Designing an antibody against ribosomal protein bS16

The target was bS16, a protein of the small subunit of the bacterial ribosome. The binder, an antibody Fv, sat against a largely helical surface that mixes charged and nonpolar side chains.

Target: MVKIRLKRVGRRHIPLYRIVVTDSRRARDGKYLEAIGYYNPKTKHLTLNKERVGYWMSKGAQPTDTTKRLIARHTKQTEPQTAQEDLGSARTESEILGG

Starting antibody: VH: EVKLEESGGGLVQPGGSMKLSCAASGFKSGNYQMDWVRQSPEKGLEWVAEIGAKVFLYAIHYAESVKGRFTVSRDDSKSSVYLQMNSLRAEDTGIYYCSGGPMAYWGQGTLVTVSA VL: QVVLTQSPGIMSASPGEKVTITCSASSSVSYMYWFQQKPGTSPKLWIYSTSILASGVPARFRGSGSGTSYSLTISRMEAEDAATYYCQQYHNNIYTFGGGTKLEIK

A model of the two together, with the target as the first chain:
């Protein structure tokens, strides 16, 4: 099974994670197929190689629950929120324009 | 193996509409992202739109140059992705590729010509 | 959005010469992708994640860089390497491509 998971990197007491693709059936500790991002849980900084995430997902890779949440959070952070603000104004604009 | 095939291109007048199709095989349902990328001699490669995989919450995004005029959609029962193009302009002329993965797999392209 | 500027736009190289194509980003990016395209064909993914060669790409190719400065290098030009090369990045829901570098054989 190919998985997308966090792998701790860096020195002691510095919690930095690499986001990696692994084959759990043949994986040994420290081995992975590809590194596709970084996550710093202290600062919440997340770097994703979106194109490689998409590629491995198309090959049936299974993200862990933690990694799935990180990808979703990253995706939501970049979504525009403009439609909700416009809905609040539409009533006023419709009345003015004489709909 | 993943295979992509675009269709639906042709000649259209400015202000007209056209719908492109991309038939995909070798992907799992809902587990792929597809992008539309166009190419012209004047501008080279230009990304147009994406429709994301399930892990990306099926998010849809557009290049600013096409926002409001183009709509991307998918039909997983037919393994297909579509690009509805409205209010077409001369600058929309080019070869339109569907690219999957994203960007790892490319179809052959379909030519769209917007000319009076 | 991030603008990618490739240099040069067109170049020629003799067989065996070292070739370097540059891609400059208007702001810092995390990963650079490179595509090769020959006339009448679709682009092919050539280098991904800045420095990793796609399957089937000859070992004479190298990708490198970080931040705003990236390059594709061919250690020894071959006739089959004549093509147009595009750099590409993703940031804030937007993909952008460089303008391309047409590489010709002398």
């Amino acid at each position: 099974m190919v998985k997308i998971r966090l792998k701790r990197v860096g020195r002691r007491h510095i919690p930095l994670y690499r986001i990696v693709v692994t084959d759990s059936r043949r994986a040994r500790d420290g081995k992975y197929l590809e590194a596709i991002g970084y996550y710093n849980p202290k600062t919440k900084h997340l770097t994703l190689n979106k194109e490689r995430v998409g590629y491995w997902m198309s090959k049936g890779a299974q993200p862990t629950d933690t990694t799935k949440r990180l990808i979703a959070r990253h995706t939501k952070q970049t979504e525009p929120q403009t439609a909700q603000e416009d809905l609040g104004s539409a009533r006023t604009e419709s009345e003015i324009l004489g709909g | 193996e993943v295979k992509l095939e675009e269709s639906g291109g042709g000649l259209v007048q400015p202000g007209g509409s056209m719908k492109l199709s991309c038939a995909a095989s070798g992907f799992k349902s809902g587990n792929y992202q597809m992008d539309w990328v166009r190419q012209s001699p004047e501008k080279g490669l230009e990304w147009v739109a994406e429709i994301g995989a399930k892990v990306f919450l099926y998010a849809i995004h557009y290049a600013e140059s096409v926002k409001g005029r183009f709509t991307v959609s998918r039909d997983d029962s037919k393994s297909s992705v579509y690009l509805q193009m409205n209010s077409l302009r001369a600058e929309d002329t080019g070869i339109y590729y569907c690219s999957g993965g994203p960007m790892a797999y490319w179809g052959q392209g379909t030519l769209v010509t917007v000319s009076a | 959005q991030v603008v990618l500027t490739q240099s040069p736009g067109i170049m020629s190289a003799s067989p065996g010469e070292k070739v370097t194509i540059t891609c400059s980003a208007s702001s810092s990016v995390s990963y650079m992708y490179w595509f090769q395209q020959k006339p009448g064909t679709s682009p092919k993914l050539w280098i991904y994640s800045t420095s990793i060669l796609a399957s089937g790409v000859p070992a004479r190719f190298r990708g490198s860089g970080s931040g705003t400065s990236y390059s594709l290098t061919i250690s020894r030009m071959e006739a089959e390497d004549a093509a147009t090369y595009y750099c590409q990045q993703y940031h804030n829901n937007i993909y952008t491509f460089g303008g391309g570098t047409k590489l010709e054989i002398k």

Residues are numbered sequentially along each chain. The site centered on one target helix running from Lys50 to Lys59 and another carrying Ile71, Ala72, Thr75 and Lys76, with Asn49 and Glu79 in adjoining loops. All structures and binding outcomes here were predicted by computer, and none was measured in the lab. Each mutant was built on and compared with the best design so far, called the template.

1. Heavy-chain F56L with light-chain S30K/Y31E came out far behind in the prediction. In the template, heavy-chain Phe56 lay against target Lys50, Val53, Gly54 and Ile71, while light-chain Tyr31 rested on target Thr47 and Asn49 and Ser30 only grazed Thr47. The mutant could not be placed reliably. Removing both aromatic rings may have cost too much contact surface.

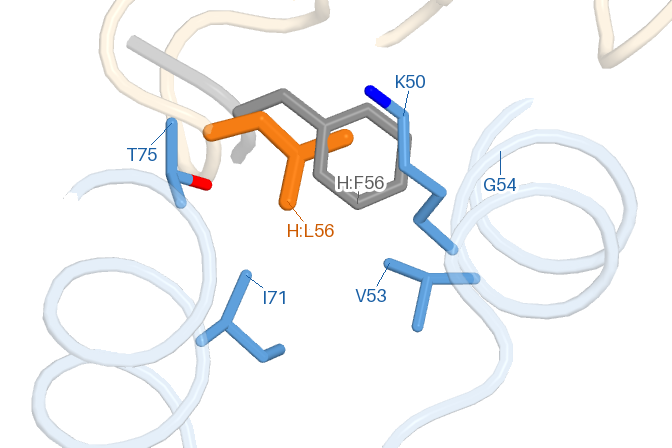
Heavy-chain F56L near target Lys50, Val53, Gly54, Ile71 and Thr75, with the old side chain gray, the new one orange and target residues blue. Here and below, any dashes link polar atoms that lie close in one sampled model; the text follows the consensus of the predictions, so the two can differ.

2. Heavy-chain A104W with light-chain N92Y was computed to be unfavorable. Heavy-chain Ala104 had only brushed target Tyr55, whereas tryptophan leaned on both Tyr55 and Lys59. Light-chain position 92 made no lasting contact either way. The antibody shifted on the target, suggesting that the added bulk was accommodated at the expense of the original fit.

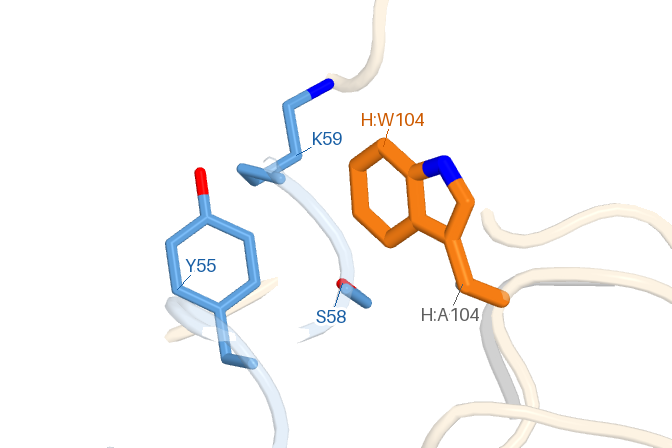
Heavy-chain A104W near target Tyr55, Ser58 and Lys59, with the old binder laid onto the new pose.

3. Heavy-chain A53N with light-chain Y31D gave a large predicted loss and no dependable binding mode. Heavy-chain Ala53 had not engaged the target, so the likelier cause was trading the light-chain Tyr31 ring for a short acid beside target Thr47 and Asn49. Both acids tried there fared badly, though neither was tested alone.

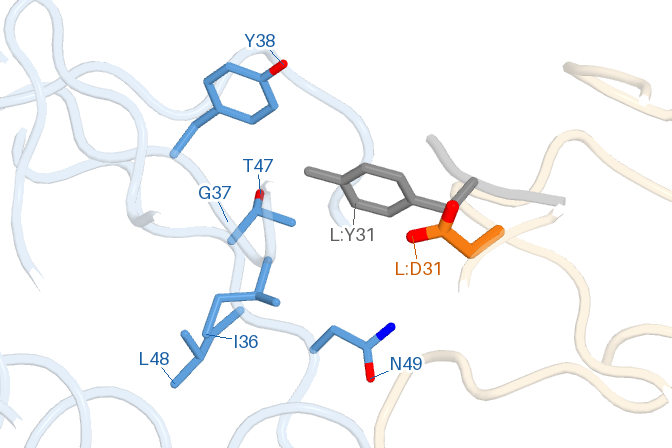
Light-chain Y31D near target Ile36, Gly37, Tyr38, Thr47, Leu48 and Asn49.

4. With heavy-chain G30S/Y32V/A104N, predicted affinity increased greatly, and this mutant became the template. Val32 settled against target Ser58, where tyrosine had made no stable contact, and Asn104 rested on target Tyr55 more fully than alanine had. Ser30, like the glycine before it, stayed out of the interface. Elsewhere in the heavy chain, Asn31 gained contact with target Met57, Gln33 hydrogen-bonded to Lys50, and His61 drew against Glu79. Modest side chains may have seated the loops better along the helix, but the credit cannot be divided.

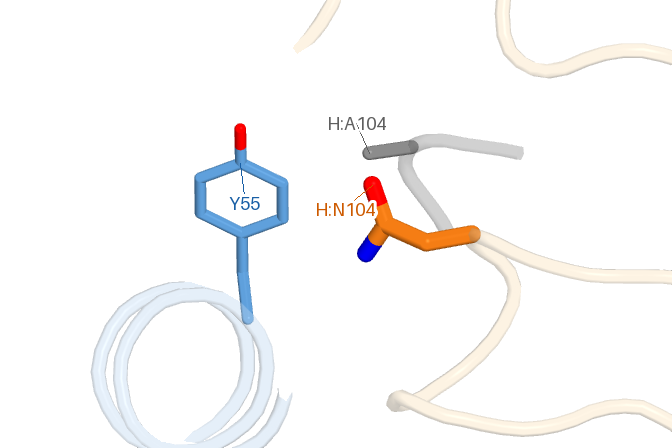
Heavy-chain A104N beside target Tyr55.

5. Heavy-chain F27L/E50K was expected to reduce affinity sharply, and no reliable complex emerged. Phe27 had only skimmed target Ser58, but heavy-chain Glu50 had formed a salt bridge with target Lys50. Reversing that charge would replace attraction with repulsion, the most plausible explanation.

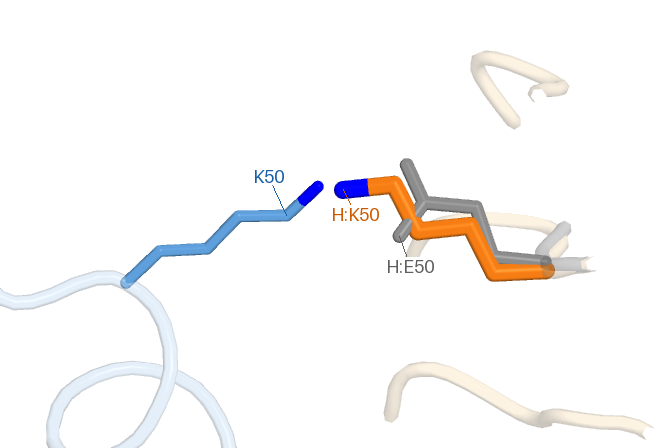
Heavy-chain E50K beside target Lys50, with the mutant laid onto the template's pose.

6. Heavy-chain N31Q/Y58F/N104E produced a large predicted loss. Locally, things looked fine: Gln31 kept target Met57, Phe58 added target Ser89 to its contact with Ala90, and Glu104 stayed on target Tyr55 while forming a salt bridge with Lys59. However, heavy-chain Gln33 and Tyr105 lost their hydrogen bonds to target Lys50 and Ser58, and heavy-chain Val55 left target Lys68. The new salt bridge apparently could not make up for the disturbance elsewhere.

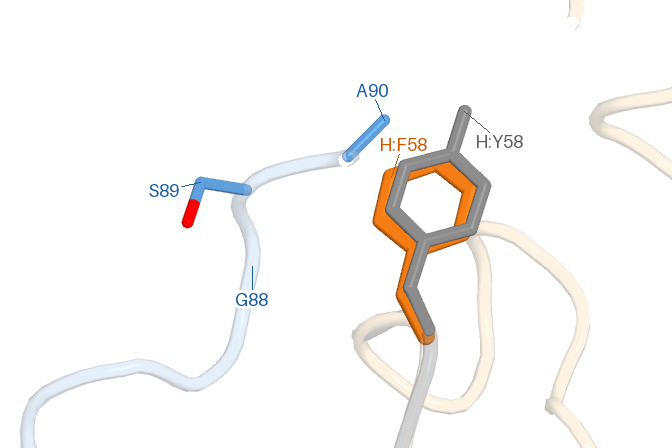
Heavy-chain Y58F near target Gly88, Ser89 and Ala90.

7. Heavy-chain V32G/V55G/N104I fell far behind in the prediction, with its placement left uncertain. Val32 had covered target Ser58, Val55 had met target Met57, Lys68 and Ile71, and Asn104 had lain on target Tyr55. Glycine offers no side chain to fill such spaces and makes loops more flexible, which could explain the result whatever Ile104 contributed.

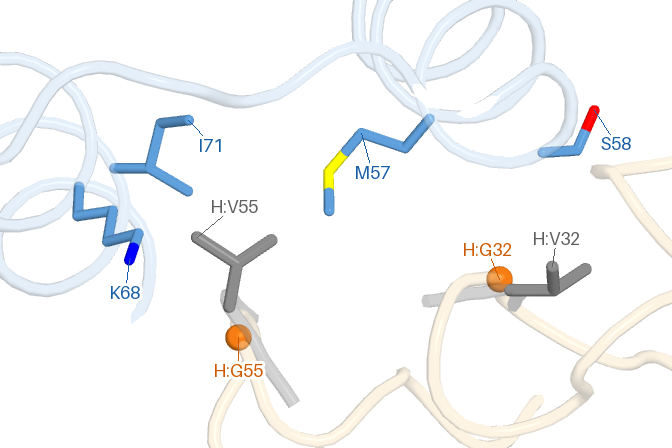
Heavy-chain V55G and V32G near target Met57, Ser58, Lys68 and Ile71, with the mutant laid onto the template's pose.

8. Heavy-chain V55E with light-chain Y90L was computed to be strongly unfavorable and gave no trustworthy arrangement. Glutamate put a charge where valine had faced nonpolar target Met57 and Ile71, probably a poor match even with Lys68 nearby. Light-chain Tyr90 had touched target Lys50 and Glu51 and hydrogen-bonded to Lys50, a bond the leucine side chain cannot make.

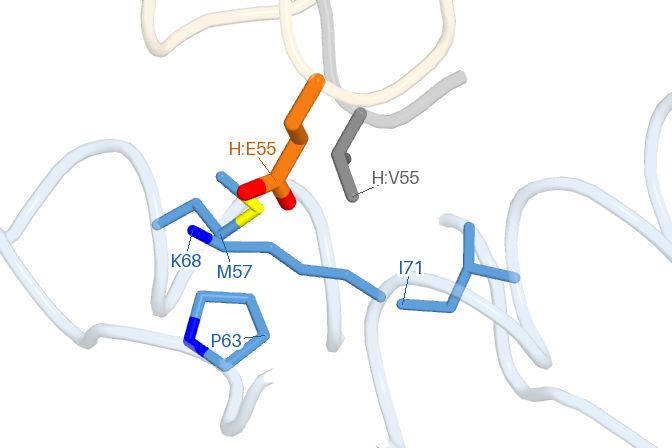
Heavy-chain V55E near target Met57, Pro63, Lys68 and Ile71, with the mutant laid onto the template's pose.

9. Heavy-chain Q33S with light-chain Y90N came out ahead in the prediction and became the template. Both old residues had hydrogen-bonded to target Lys50. Ser33 made no lasting contact, while Asn90 sat against target Glu51 and hydrogen-bonded to it. Light-chain Asn93 took over bonding to Lys50, and heavy-chain Phe56 regained target Gly54, although heavy-chain Val55 and Tyr82 lost target Lys68 and Glu93, respectively. The smaller side chains may have let a better polar network form.

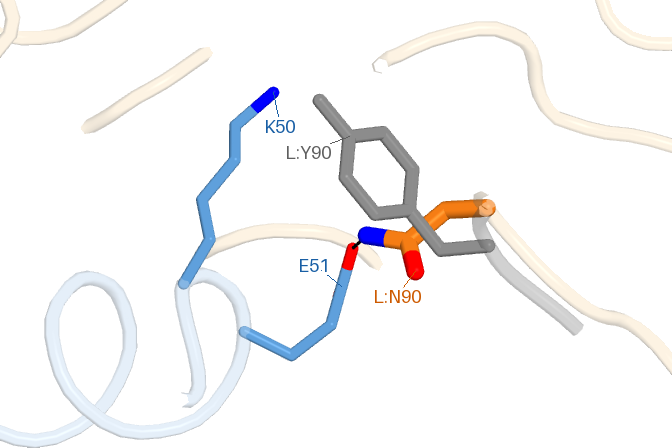
Light-chain Y90N beside target Lys50 and Glu51.

10. Predicted affinity decreased steeply for heavy-chain P102R with light-chain N90Y, which could not be positioned with confidence. Heavy-chain Pro102 had fitted against target Glu51 and Gly54, where a long, charged arginine may have lacked room. Restoring light-chain Tyr90 also removed the asparagine bonded to Glu51, but earlier templates had bound in the model with that tyrosine, making arginine the stronger suspect.

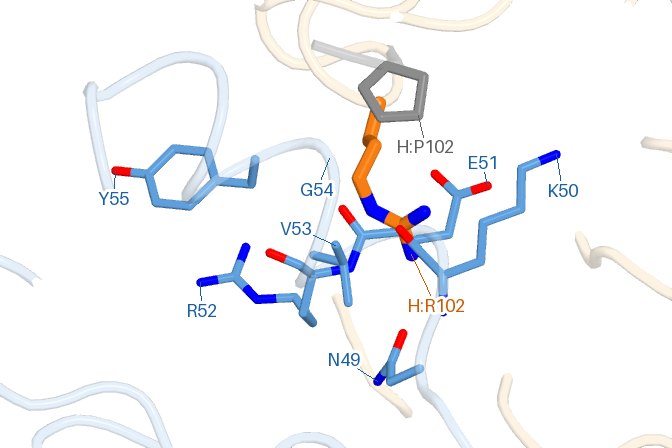
Heavy-chain P102R near target Asn49 through Tyr55, with the mutant laid onto the template's pose.

11. Heavy-chain P102H with light-chain Y48A left predicted affinity about unchanged, so the template stayed. His102 kept target Glu51 and touched Lys50 instead of Gly54, while heavy-chain Gly101 lost its backbone hydrogen bond to target Tyr55. Light-chain Ala48 gave up tyrosine's hydrogen bond and most of its contact with target Arg52, but light-chain Ser49 now lay against that arginine. The new contacts may have offset the lost ones.

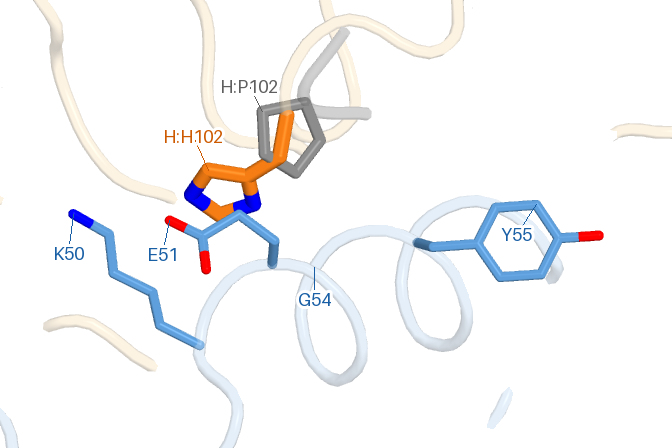
Heavy-chain P102H near target Lys50, Glu51, Gly54 and Tyr55.

12. Heavy-chain N31E/N104S with light-chain N90I was expected to reduce affinity greatly. Heavy-chain Glu31 and Ser104 only grazed target Met57 and Tyr55, on which the asparagines had rested. Light-chain Ile90 touched target Lys50 and Glu51 but lacked the hydrogen bond to Glu51, and light-chain Tyr95 lost its own. A new bond from light-chain Gln88 to Glu51, and contact between heavy-chain Leu57 and target Thr75, apparently did not compensate.

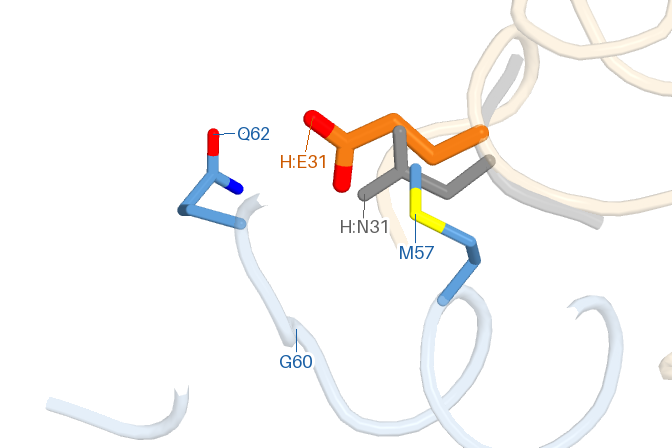
Heavy-chain N31E near target Met57, Gly60 and Gln62.

13. Heavy-chain F27T/F56I brought a large predicted loss and no settled binding mode. Phe27 was marginal at target Ser58, whereas Phe56 spanned target Lys50, Val53, Gly54 and Ile71. Isoleucine, like leucine earlier, may be unable to replace a flat ring over a helix glycine. Phe27 could also have mattered by supporting its own loop.

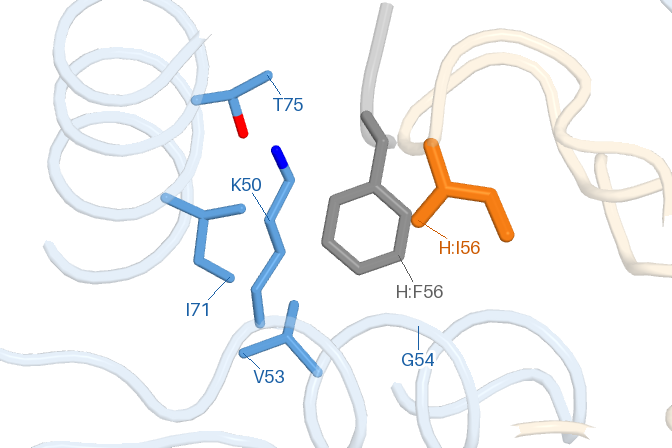
Heavy-chain F56I near target Lys50, Val53, Gly54, Ile71 and Thr75.

14. Heavy-chain N104P with light-chain N93G came out behind in the prediction. Light-chain Asn93 had hydrogen-bonded to target Lys50, Thr78 and Glu79, including the Thr78 backbone, and glycine kept only faint contact with Lys50 and Thr78. Heavy-chain Pro104 largely withdrew from target Tyr55. The antibody shifted and heavy-chain His61 lost its bond to target Glu79, consistent with the loss of a polar anchor.

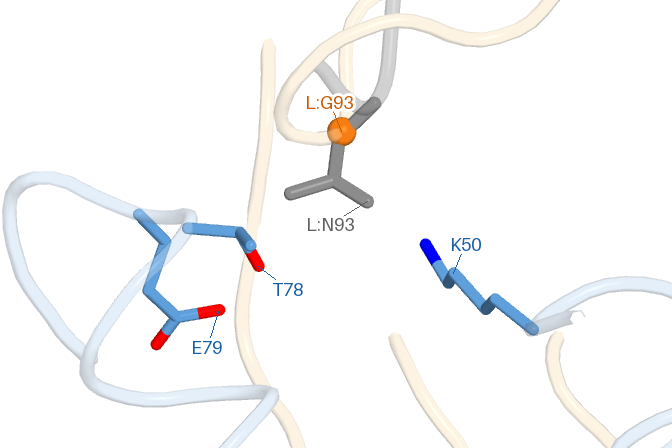
Light-chain N93G near target Lys50, Thr78 and Glu79.

15. Heavy-chain F27S/P102K was computed to be highly unfavorable, with no reliable placement. Lysine replaced the proline against target Glu51 and Gly54, and serine replaced the ring skimming target Ser58. As with arginine, a long cation may not fit here despite the nearby acid. Yet every mutant lacking heavy-chain Phe27 also did badly, so the cause remained ambiguous.

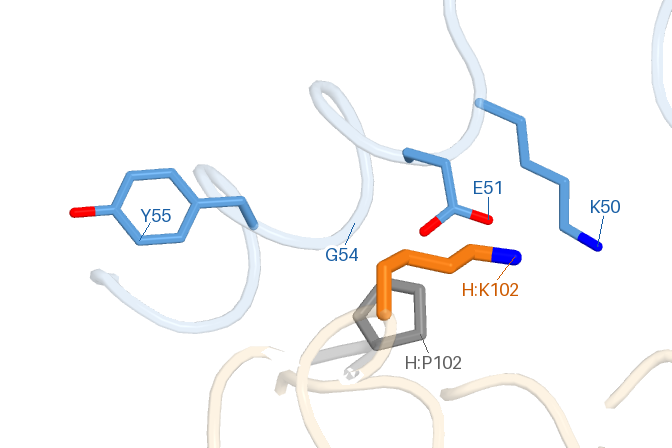
Heavy-chain P102K near target Lys50, Glu51, Gly54 and Tyr55, with the mutant laid onto the template's pose.

The best design overall was mutant 9, carrying heavy-chain G30S/Y32V/Q33S/A104N and light-chain Y90N. It came out far ahead of the starting antibody in the prediction, with a confidently modelled interface.

Final antibody: VH: EVKLEESGGGLVQPGGSMKLSCAASGFKSSNVSMDWVRQSPEKGLEWVAEIGAKVFLYAIHYAESVKGRFTVSRDDSKSSVYLQMNSLRAEDTGIYYCSGGPMNYWGQGTLVTVSA VL: QVVLTQSPGIMSASPGEKVTITCSASSSVSYMYWFQQKPGTSPKLWIYSTSILASGVPARFRGSGSGTSYSLTISRMEAEDAATYYCQQNHNNIYTFGGGTKLEIK

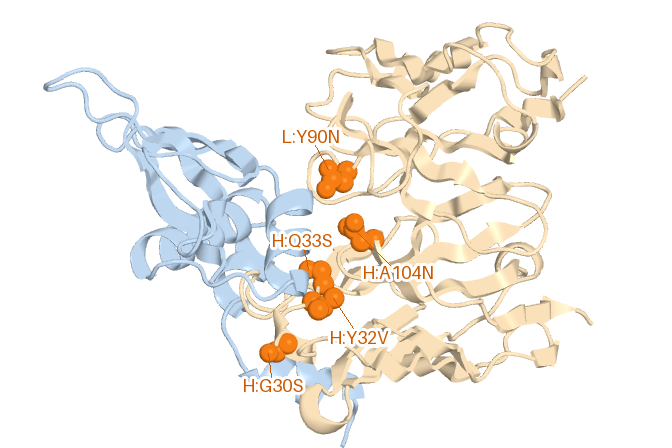
The final complex, with the target pale blue, the binder pale orange and side chains that differ from the start shown as orange spheres.

Because changes always came in groups, the lessons for single positions are inferences. The predictions favored nonpolar cover for target Val53, Gly54, Met57 and Ile71, supplied by an aromatic ring at heavy-chain 56 and valine at 55. Along the same target helix, they favored compact heavy-chain residues: asparagine at 31 and 104, valine at 32 and proline at 102, although histidine at 102 was tolerated alongside light-chain Y48A.

Around target Asn49, Lys50, Glu51 and Glu79, the predictions favored well-placed polar partners: an acid at heavy-chain 50, histidine at heavy-chain 61, and asparagines at light-chain 90 and 93, with the light-chain Tyr31 ring over Asn49. They argued against long cations at heavy-chain 50 or 102, acids at light-chain 31 or heavy-chain 55, glycine in place of contacting side chains, and replacing heavy-chain Phe27 or Phe56. Extra bulk or a new salt bridge at heavy-chain 104 brought no predicted gain when the surrounding fit was disturbed.